# Antibody substitutions against the DjlA N-terminal domain protein

The target is the co-chaperone DjlA N-terminal domain-containing protein from Fulvivirga: MGLLDIFSSGSEERKSHIKNLISVAMADGHLAEEEWALLTRVAQRLRMSSEEIQNIKNNPADIQFVVPKKYKEKIQQVNDLVALMMVDGDIDQSELELCKKIALKLDLLPRVVNDLVNKAYYRFNDN

The starting antibody Fv, with heavy (HC) and light (LC) chains each numbered sequentially: VH: EVQLVQSGAEVKKPGSSVKVSCKASGGSFSSSYFSWVRQAPGQGLEWMGGINVYYDIPNYAQKFQGRVTITADESTSTAYMELSSLRSEDTAVYYCARIFGIPSEPFSLNISWGQGTLVTVSS VL: NFMLTQPHSVSESPGKTVTISCTRSSGSIGGYNVYWYQQRPGSAPTTVIYRSTERPSGVPDRFSGSIDSSSNSASLTISGLKTEDEADYYCQSRDASTGAKVFGGGTKLTVL

Predicted starting complex, target first:
């Protein structure tokens, strides 16, 4: 096992997450401007460029699905998916179903998606 | 009780700007999406744009791109729509609409509409 | 971009059922949520259907929404028509490529 294998495994996790986000956003074959804006913010947090996102969008077959080892990292990935689904204030049913399938692949119950959606709707910071 | 109260009617000259406010009460302001819709006299509804308050991410109808700016101020629970370079065809009633969740009903939405703001553009 | 086409007007007698269609010119109607709005004369719109088939709290169950994939259309059905249902009705859906919300031209419902 070389040093590049360790580094690549971290990189592959970030690429897997971005591919999942794109898949949810493009459930109908298109990526809207507000979805792109949110993807860009997630990519910045992951230290990934817009060029890298575009490459993943254009070449999704090159990207392997990677399950994070830590529970909190699995939750963060689903949290980003939920944010993407809700960016225009409503949930598309096809996006929700795909998000739940991704959660299952991350070893999470689909109801975790429901819980995170409810949390996003009920954030209170009004006086 | 969830309410949206918009600013009062305005009369504007061509080439000027208008900024309409939409003050929300009830529910979580930050968890809301605000949509702006206008209706010219005798015409149908036309979507102008909206904003996700939590992420501060606006989106705009292509027709209004470059002339409209939509913002939200969490400290005052108020959404704004500013339309610049006004023309006579911008005479319309401007509505805000708020999409937000219902705490007792998971996945259920509430959609509230403001009372409308008449903007008249005349020379 | 796409269009949502509604009939200009429909009419029906009290107690009867009316259906207002909303036909999408391109892209699948079933791929996106459809909203229905009621606007009485001189009033702001109110939402009577969201997510194609769901009613907000307070909307009577005689209002229902549906999708027909074969005609690429959504429908608003109002049963047990009342004179208070006389209004303009608008459908709205989403343009996936831009995120834009697109309204139909509106339908005037007359209850005779």
């Amino acid at each position: 096992m070389g040093l590049l294998d360790i580094f690549s495994s971290g990189s592959e996790e970030r690429k897997s997450h971005i591919k999942n986000l794109i898949s949810v956003a493009m459930a109908d074959g298109h990526l809207a401007e507000e979805e792109w804006a949110l993807l860009t913010r997630v990519a910045q947090r992951l230290r990934m460029s817009s060029e890298e996102i575009q490459n993943i969008k254009n070449n999704p077959a090159d990207i392997q699905f990677v399950v994070p080892k830590k529970y909190k990292e699995k939750i963060q990935q689903v949290n980003d998916l939920v944010a993407l689904m809700m960016v225009d204030g409503d949930i598309d049913q096809s996006e929700l179903e795909l998000c739940k399938k991704i959660a299952l692949k991350l070893d999470l119950l689909p109801r975790v998606v429901n819980d995170l959606v409810n949390k996003a709707y009920y954030r209170f910071n009004d006086n | 009780e969830v309410q949206l109260v918009q600013s009062g009617a305005e009369v504007k000259k061509p080439g000027s700007s208008v900024k309409v406010s939409c003050k929300a009460s009830g529910g979580s302001f930050s968890s809301s999406y605000f949509s702006w819709v206008r209706q010219a006299p005798g015409q149908g509804l036309e979507w102008m744009g909206g904003i996700n308050v939590y992420y501060d991410i606006p989106n705009y109808a292509q027709k209004f791109q470059g002339r409209v700016t939509i913002t939200a101020d969490e400290s005052t629970s108020t959404a704004y729509m500013e339309l610049s370079s006004l023309r006579s065809e911008d005479t319309a009633v401007y509505y805000c609409a708020r999409i937000f969740g219902i705490p007792s009903e998971p996945f259920s939405l509430n959609i509230s509409w403001g009372q409308g703001t008449l903007v008249t553009v005349s020379s | 971009n796409f269009m949502l086409t509604q009939p200009h007007s429909v009419s029906e007698s009290p107690g009867k059922t009316v259906t207002i269609s909303c036909t999408r010119s391109s892209g699948s109607i079933g791929g996106y949520n459809v909203y229905w709005y009621q606007q009485r004369p001189g009033s702001a719109p109110t939402t009577v259907i969201y997510r194609s088939t769901e009613r907000p709290s307070g909307v009577p169950d005689r209002f229902s929404g549906s999708i027909d994939s074969s005609s690429n259309s959504a429908s608003l059905t109002i049963s047990g028509l009342k004179t208070e249902d006389e209004a303009d009705y608008y459908c709205q859906s989403r343009d996936a490529s831009t995120g834009a919300k697109v309204f139909g031209g509106g339908t005037k419902l007359t209850v005779l």

Every structure and every effect on binding described here comes from computation, not from experiment.

## Trial 1: LC tyrosine 32 to histidine, LC arginine 94 to lysine

What do smaller side chains do in CDR-L1 and CDR-L3?

Result: Predicted binding is improved, and this design becomes the template, the basis for further substitutions. LC His32 still rests against target Asp28 but hydrogen-bonds to Asp92 instead. LC Lys94 keeps arginine's salt bridge to target Asp88 and trades those to Glu34 and Glu35 for Asp92. Engaging Asp92 may explain the gain, though neither substitution can be credited alone.

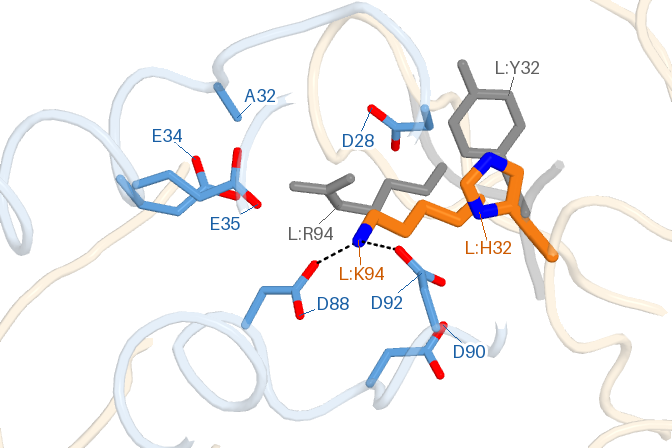
LC tyrosine 32 to histidine and arginine 94 to lysine (old gray, new orange), with target Asp28, Asp88 and Asp92 (blue). Dashes in these pictures mark polar contacts in a single prediction; only those that persist from model to model count as bonds in the text.

## Trial 2: HC tyrosine 55 to aspartate

How does an acid fare in CDR-H2, beside target Arg41?

Result: Predicted binding is reduced, so the template stands. The backbone hydrogen bond with Arg41 survives, but the ring's packing against target Leu38 and Ala83 disappears, and no salt bridge replaces it. This helical patch seems to prefer nonpolar cover.

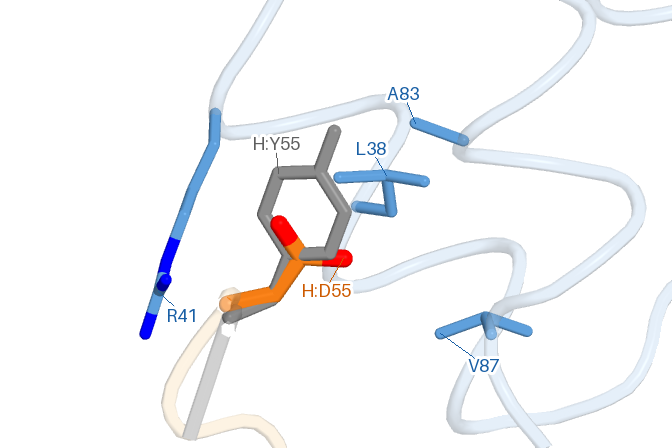
HC tyrosine 55 to aspartate, with target Leu38, Arg41 and Ala83.

## Trial 3: LC tyrosine 35 to phenylalanine

Does this CDR-L1 hydroxyl matter?

Result: Predicted binding is essentially unchanged, and the template keeps tyrosine. Phenylalanine loses the hydrogen bond to target Asp90 but still lies against it. Other polar partners of Asp90 may make the hydroxyl dispensable.

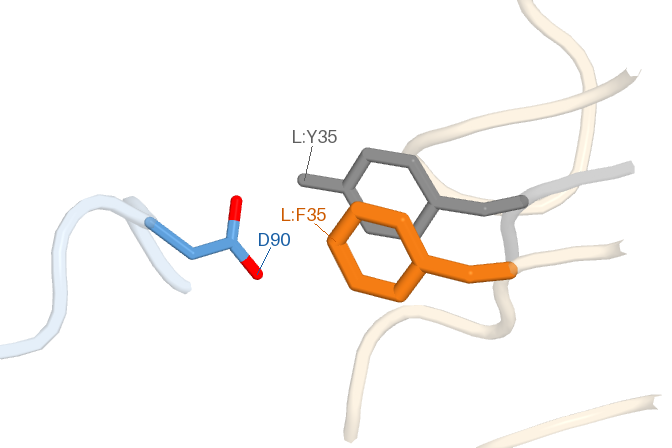
LC tyrosine 35 to phenylalanine, with target Asp90.

## Trial 4: HC glycine 101 to glutamine

What happens when this CDR-H3 position gains a side chain?

Result: The modelled interface deteriorates sharply, and glycine stays. Glutamine meets target Tyr121 and retains the backbone hydrogen bond with Tyr122, while neighbouring HC Ile102 loses its own. That hardly explains so large a drop; the loop may need glycine's small size or backbone freedom.

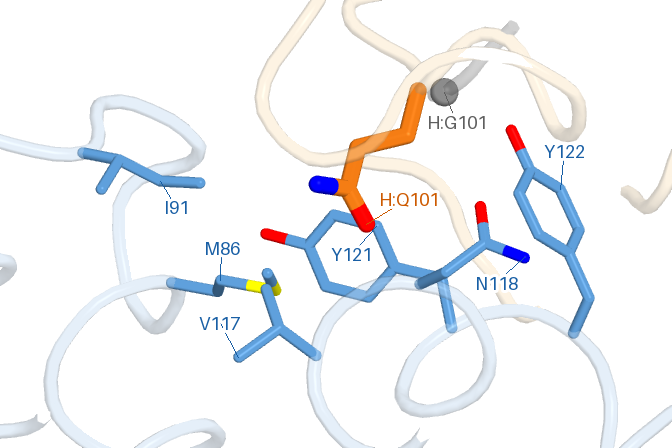
HC glycine 101 to glutamine, with target Tyr121 and Tyr122.

## Trial 5: HC isoleucine 102 to leucine, HC proline 103 to tryptophan

How does a bulkier CDR-H3 suit target Tyr122?

Result: The pair comes out behind in the prediction and is dropped. HC Leu102 only grazes Tyr122, without isoleucine's backbone hydrogen bond. HC Trp103 contacts Tyr122 as proline did, finding no new partner. Losing proline's rigidity may also cost something, but the effects cannot be separated.

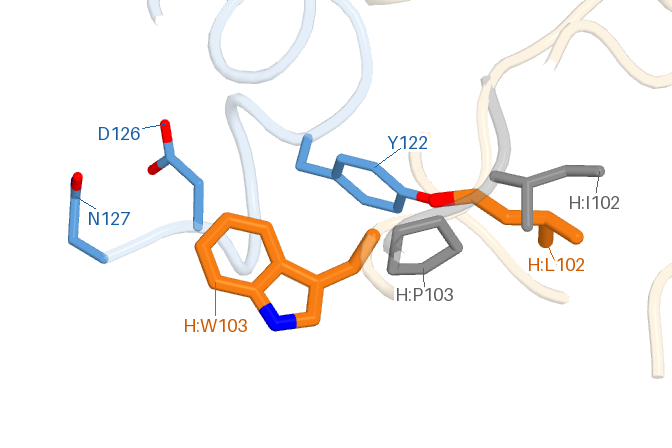
HC isoleucine 102 to leucine and proline 103 to tryptophan, with target Tyr122.

## Trial 6: HC isoleucine 102 to aspartate, HC proline 106 to glutamate

What about two acids in the same loop?

Result: The modelled interface improves, and both enter the template. HC Glu106 hydrogen-bonds to target Asn118, where proline merely packed, and LC Arg51 gains contact with target Ile91. HC Asp102 gives up the backbone bond with target Tyr122, so that bond appears expendable. Glutamate's polar reach is a plausible cause, though it is not tested alone.

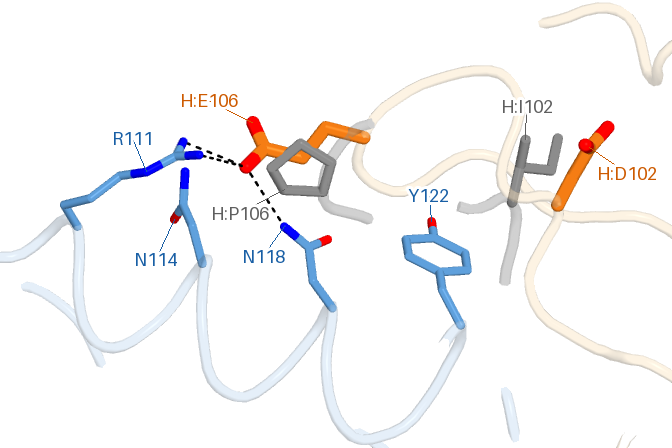
HC isoleucine 102 to aspartate and proline 106 to glutamate, with target Arg111, Asn118 and Tyr122.

## Trial 7: HC serine 108 to tryptophan

What does a large ring do farther along CDR-H3?

Result: It is predicted to impair binding, and serine remains. Neither residue touches the target consistently. Elsewhere, LC Lys101 gains a hydrogen bond to the backbone of target Asp88, while LC Arg51 leaves target Ile91. These shifts do not clearly explain the loss.

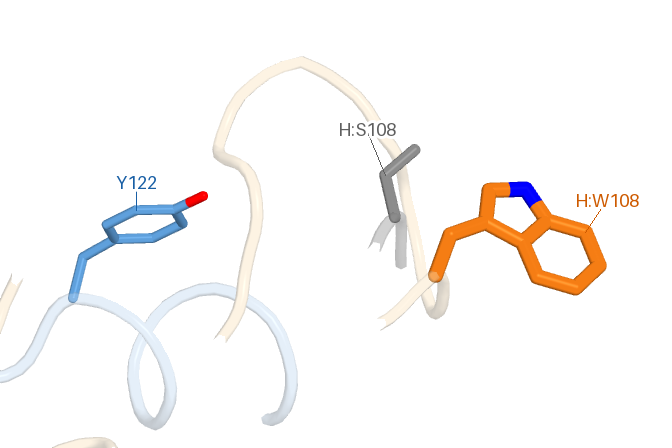
HC serine 108 to tryptophan, with target Tyr122.

## Trial 8: HC asparagine 52 to valine, HC isoleucine 57 to asparagine

What if two CDR-H2 positions exchange polar and nonpolar character?

Result: Predicted binding is greatly reduced, and neither substitution is kept. HC Val52 still touches target Val87, but its side chain cannot hydrogen-bond to that backbone. HC Asn57 scarcely reaches the target helix where isoleucine covered Glu34, Ala37, Leu38 and Arg41. The antibody shifts, gaining contacts at target Lys119 and Ala120 as HC Tyr55 loses its hold on Leu38 and Arg41. One or both original residues probably anchor the loop.

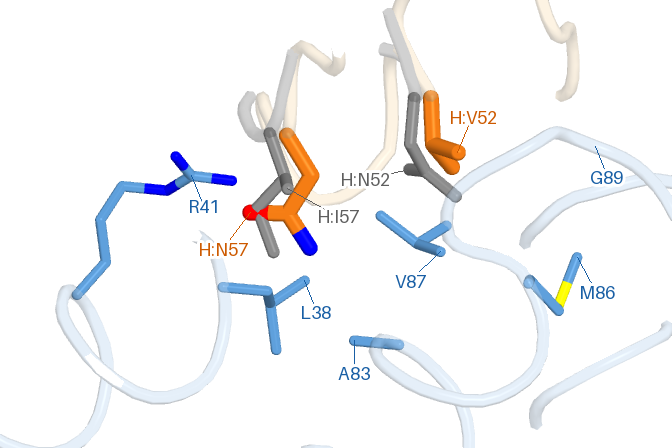
HC asparagine 52 to valine and isoleucine 57 to asparagine, the old binder overlaid on the new pose, with target Leu38, Arg41 and Val87.

## Trial 9: HC isoleucine 57 to aspartate, HC glycine 101 to methionine

How does a charge in CDR-H2 combine with a hydrophobic chain in CDR-H3?

Result: The design comes out far behind in the prediction, leaving the template as it is. The antibody adopts a different pose. HC Asp57 forms a salt bridge with target Arg41 but sits near the like charge of Glu34, where isoleucine packed. HC Met101 lies against target Val82, Met85, Ile91 and Leu96, whereas glycine brushed Tyr121 and Tyr122. The new contacts apparently cannot make up for the old arrangement, and either substitution could be responsible.

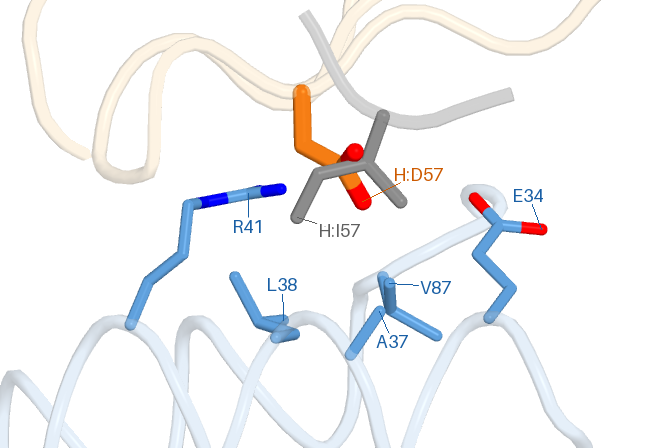
HC isoleucine 57 to aspartate, with target Glu34, Leu38 and Arg41.

## Trial 10: HC glycine 101 to asparagine, HC glutamate 105 to arginine

What follows from a short amide and a charge reversal in CDR-H3?

Result: Together they are predicted to impair binding severely, and both are discarded. HC Asn101 presses against target Tyr121, while HC Arg105 loses glutamate's faint contact with target Tyr122. The reversal may contribute, but all three designs replacing HC Gly101 fall far behind, suggesting that the loop needs glycine there.

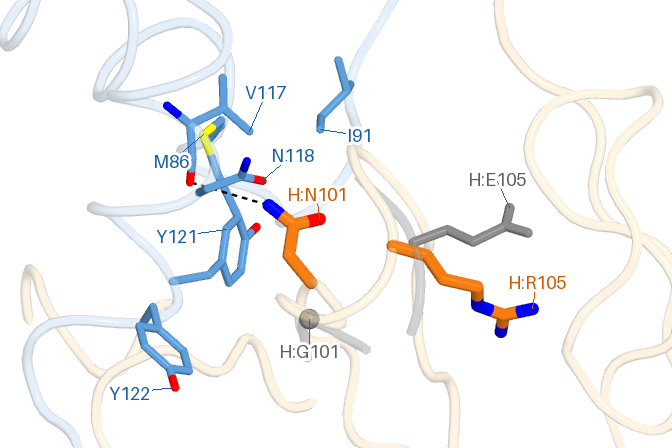
HC glycine 101 to asparagine and glutamate 105 to arginine, with target Tyr121 and Tyr122.

## Trial 11: HC tyrosine 33 to tryptophan

How does a larger aromatic fare in CDR-H1?

Result: It is predicted to improve binding and joins the template. Tryptophan keeps tyrosine's packing against target Asp88 and Gly89, extends it to Met86 and Tyr121, and hydrogen-bonds to the backbone at Met86 and Val87. The indole's broad face and NH donor seem to outweigh the packing lost between HC Asn52 and target Val87, and between LC Arg51 and target Ile91.

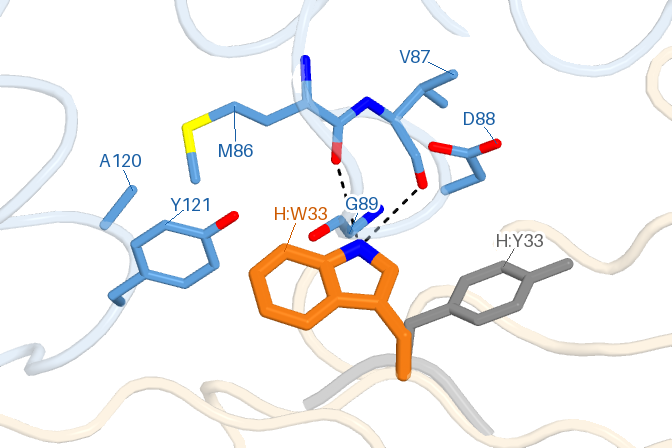
HC tyrosine 33 to tryptophan, with target Met86, Val87, Asp88 and Tyr121.

## Trial 12: LC alanine 96 to serine

Does adding a hydroxyl in CDR-L3 make a difference?

Result: The prediction is about level, so alanine stays. Serine sits against target Asp28 just as alanine does, forming no hydrogen bond. HC Ser31 gains one to the backbone of target Ala120, without evident benefit.

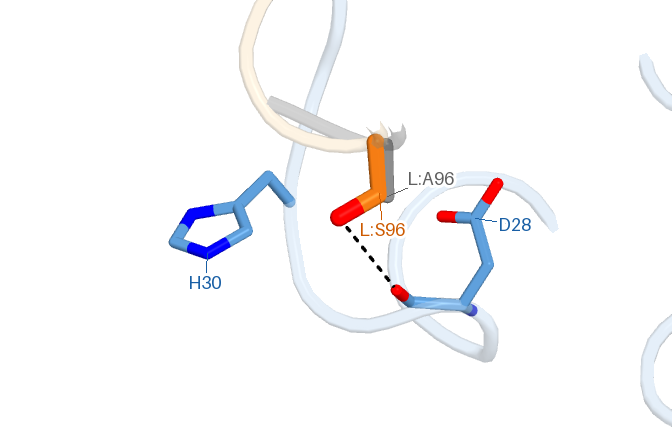
LC alanine 96 to serine, with target Asp28 and His30.

## Trial 13: HC tryptophan 33 to tyrosine, LC histidine 32 to tyrosine

What happens when both starting tyrosines return?

Result: The modelled interface deteriorates, and the template holds. HC Tyr33 loses tryptophan's contacts with target Met86, Val87 and Tyr121. LC Tyr32 lacks the hydrogen bonds that histidine makes in this template to target Asp28 and Asp92, and LC Lys94 loses its Asp92 salt bridge. Gains elsewhere do not appear to compensate. This agrees with trial 11 on tryptophan but leaves histidine's share unresolved.

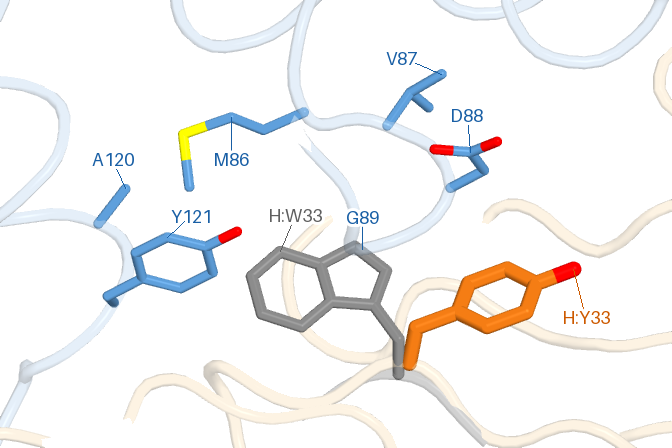
HC tryptophan 33 to tyrosine, with target Met86, Val87 and Tyr121.

## Trial 14: HC tyrosine 54 to phenylalanine

Does this CDR-H2 hydroxyl matter?

Result: Predicted binding is about the same, and tyrosine is retained. Either ring leans on target Arg123, suggesting that the hydroxyl adds little. Elsewhere, HC Ser31 gains a hydrogen bond to the backbone of target Ala120, and LC Arg51 loses its salt bridge with target Asp90.

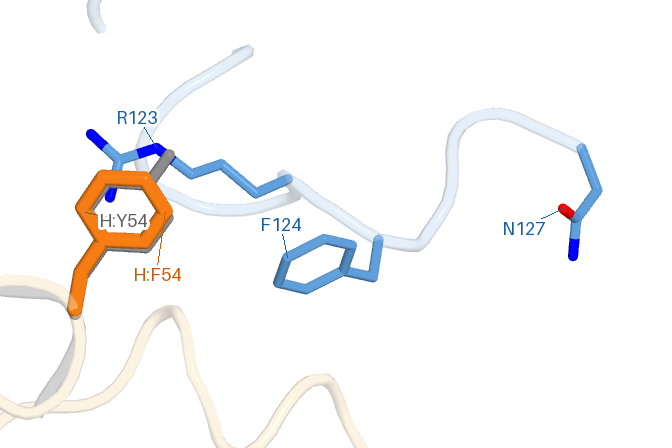
HC tyrosine 54 to phenylalanine, with target Arg123.

## What this target wants from a binder

The best design comes from trial 11 and is far ahead of the start in the prediction. It carries HC Trp33, Asp102 and Glu106, with LC His32 and Lys94.

Its sequence: VH: EVQLVQSGAEVKKPGSSVKVSCKASGGSFSSSWFSWVRQAPGQGLEWMGGINVYYDIPNYAQKFQGRVTITADESTSTAYMELSSLRSEDTAVYYCARIFGDPSEEFSLNISWGQGTLVTVSS VL: NFMLTQPHSVSESPGKTVTISCTRSSGSIGGHNVYWYQQRPGSAPTTVIYRSTERPSGVPDRFSGSIDSSSNSASLTISGLKTEDEADYYCQSKDASTGAKVFGGGTKLTVL

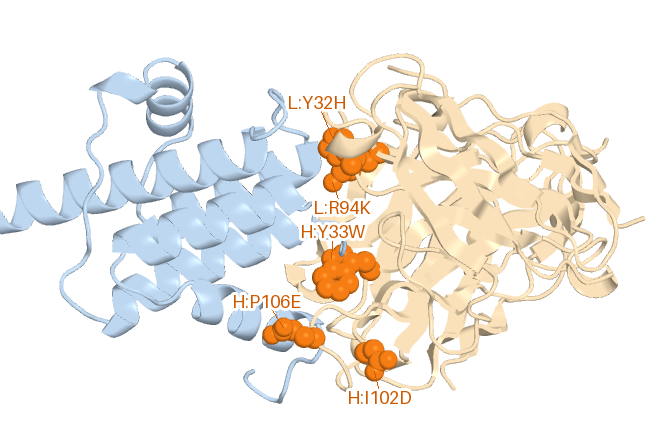
The final complex, with the target pale blue, the binder pale orange and the substituted side chains as orange spheres.

The predictions favor tryptophan at HC 33, offering a broad ring and a hydrogen-bond donor to target Met86 through Gly89, with HC Asn52 bonding alongside. They favor hydrophobic cover for the target's helices: HC Tyr55 and Ile57 around target Leu38 and, though never varied, HC Phe107 against target Leu96 and Val117.

Target Asp28, Asp88, Asp90 and Asp92 are met by donors and positive charges, notably LC His32, Asn33, Arg51, Lys94 and Lys101. An acid appears to suit HC 106, which pairs with target Arg111 and Asn118 in the final model. Hydroxyls at LC 35, LC 96 and HC 54 seem optional.

The predictions argue against replacing HC Gly101, placing short polar residues at HC 55, and adding bulk at HC 108. Paired substitutions suggest similar caution over polar residues at HC 57 and bulk at HC 103.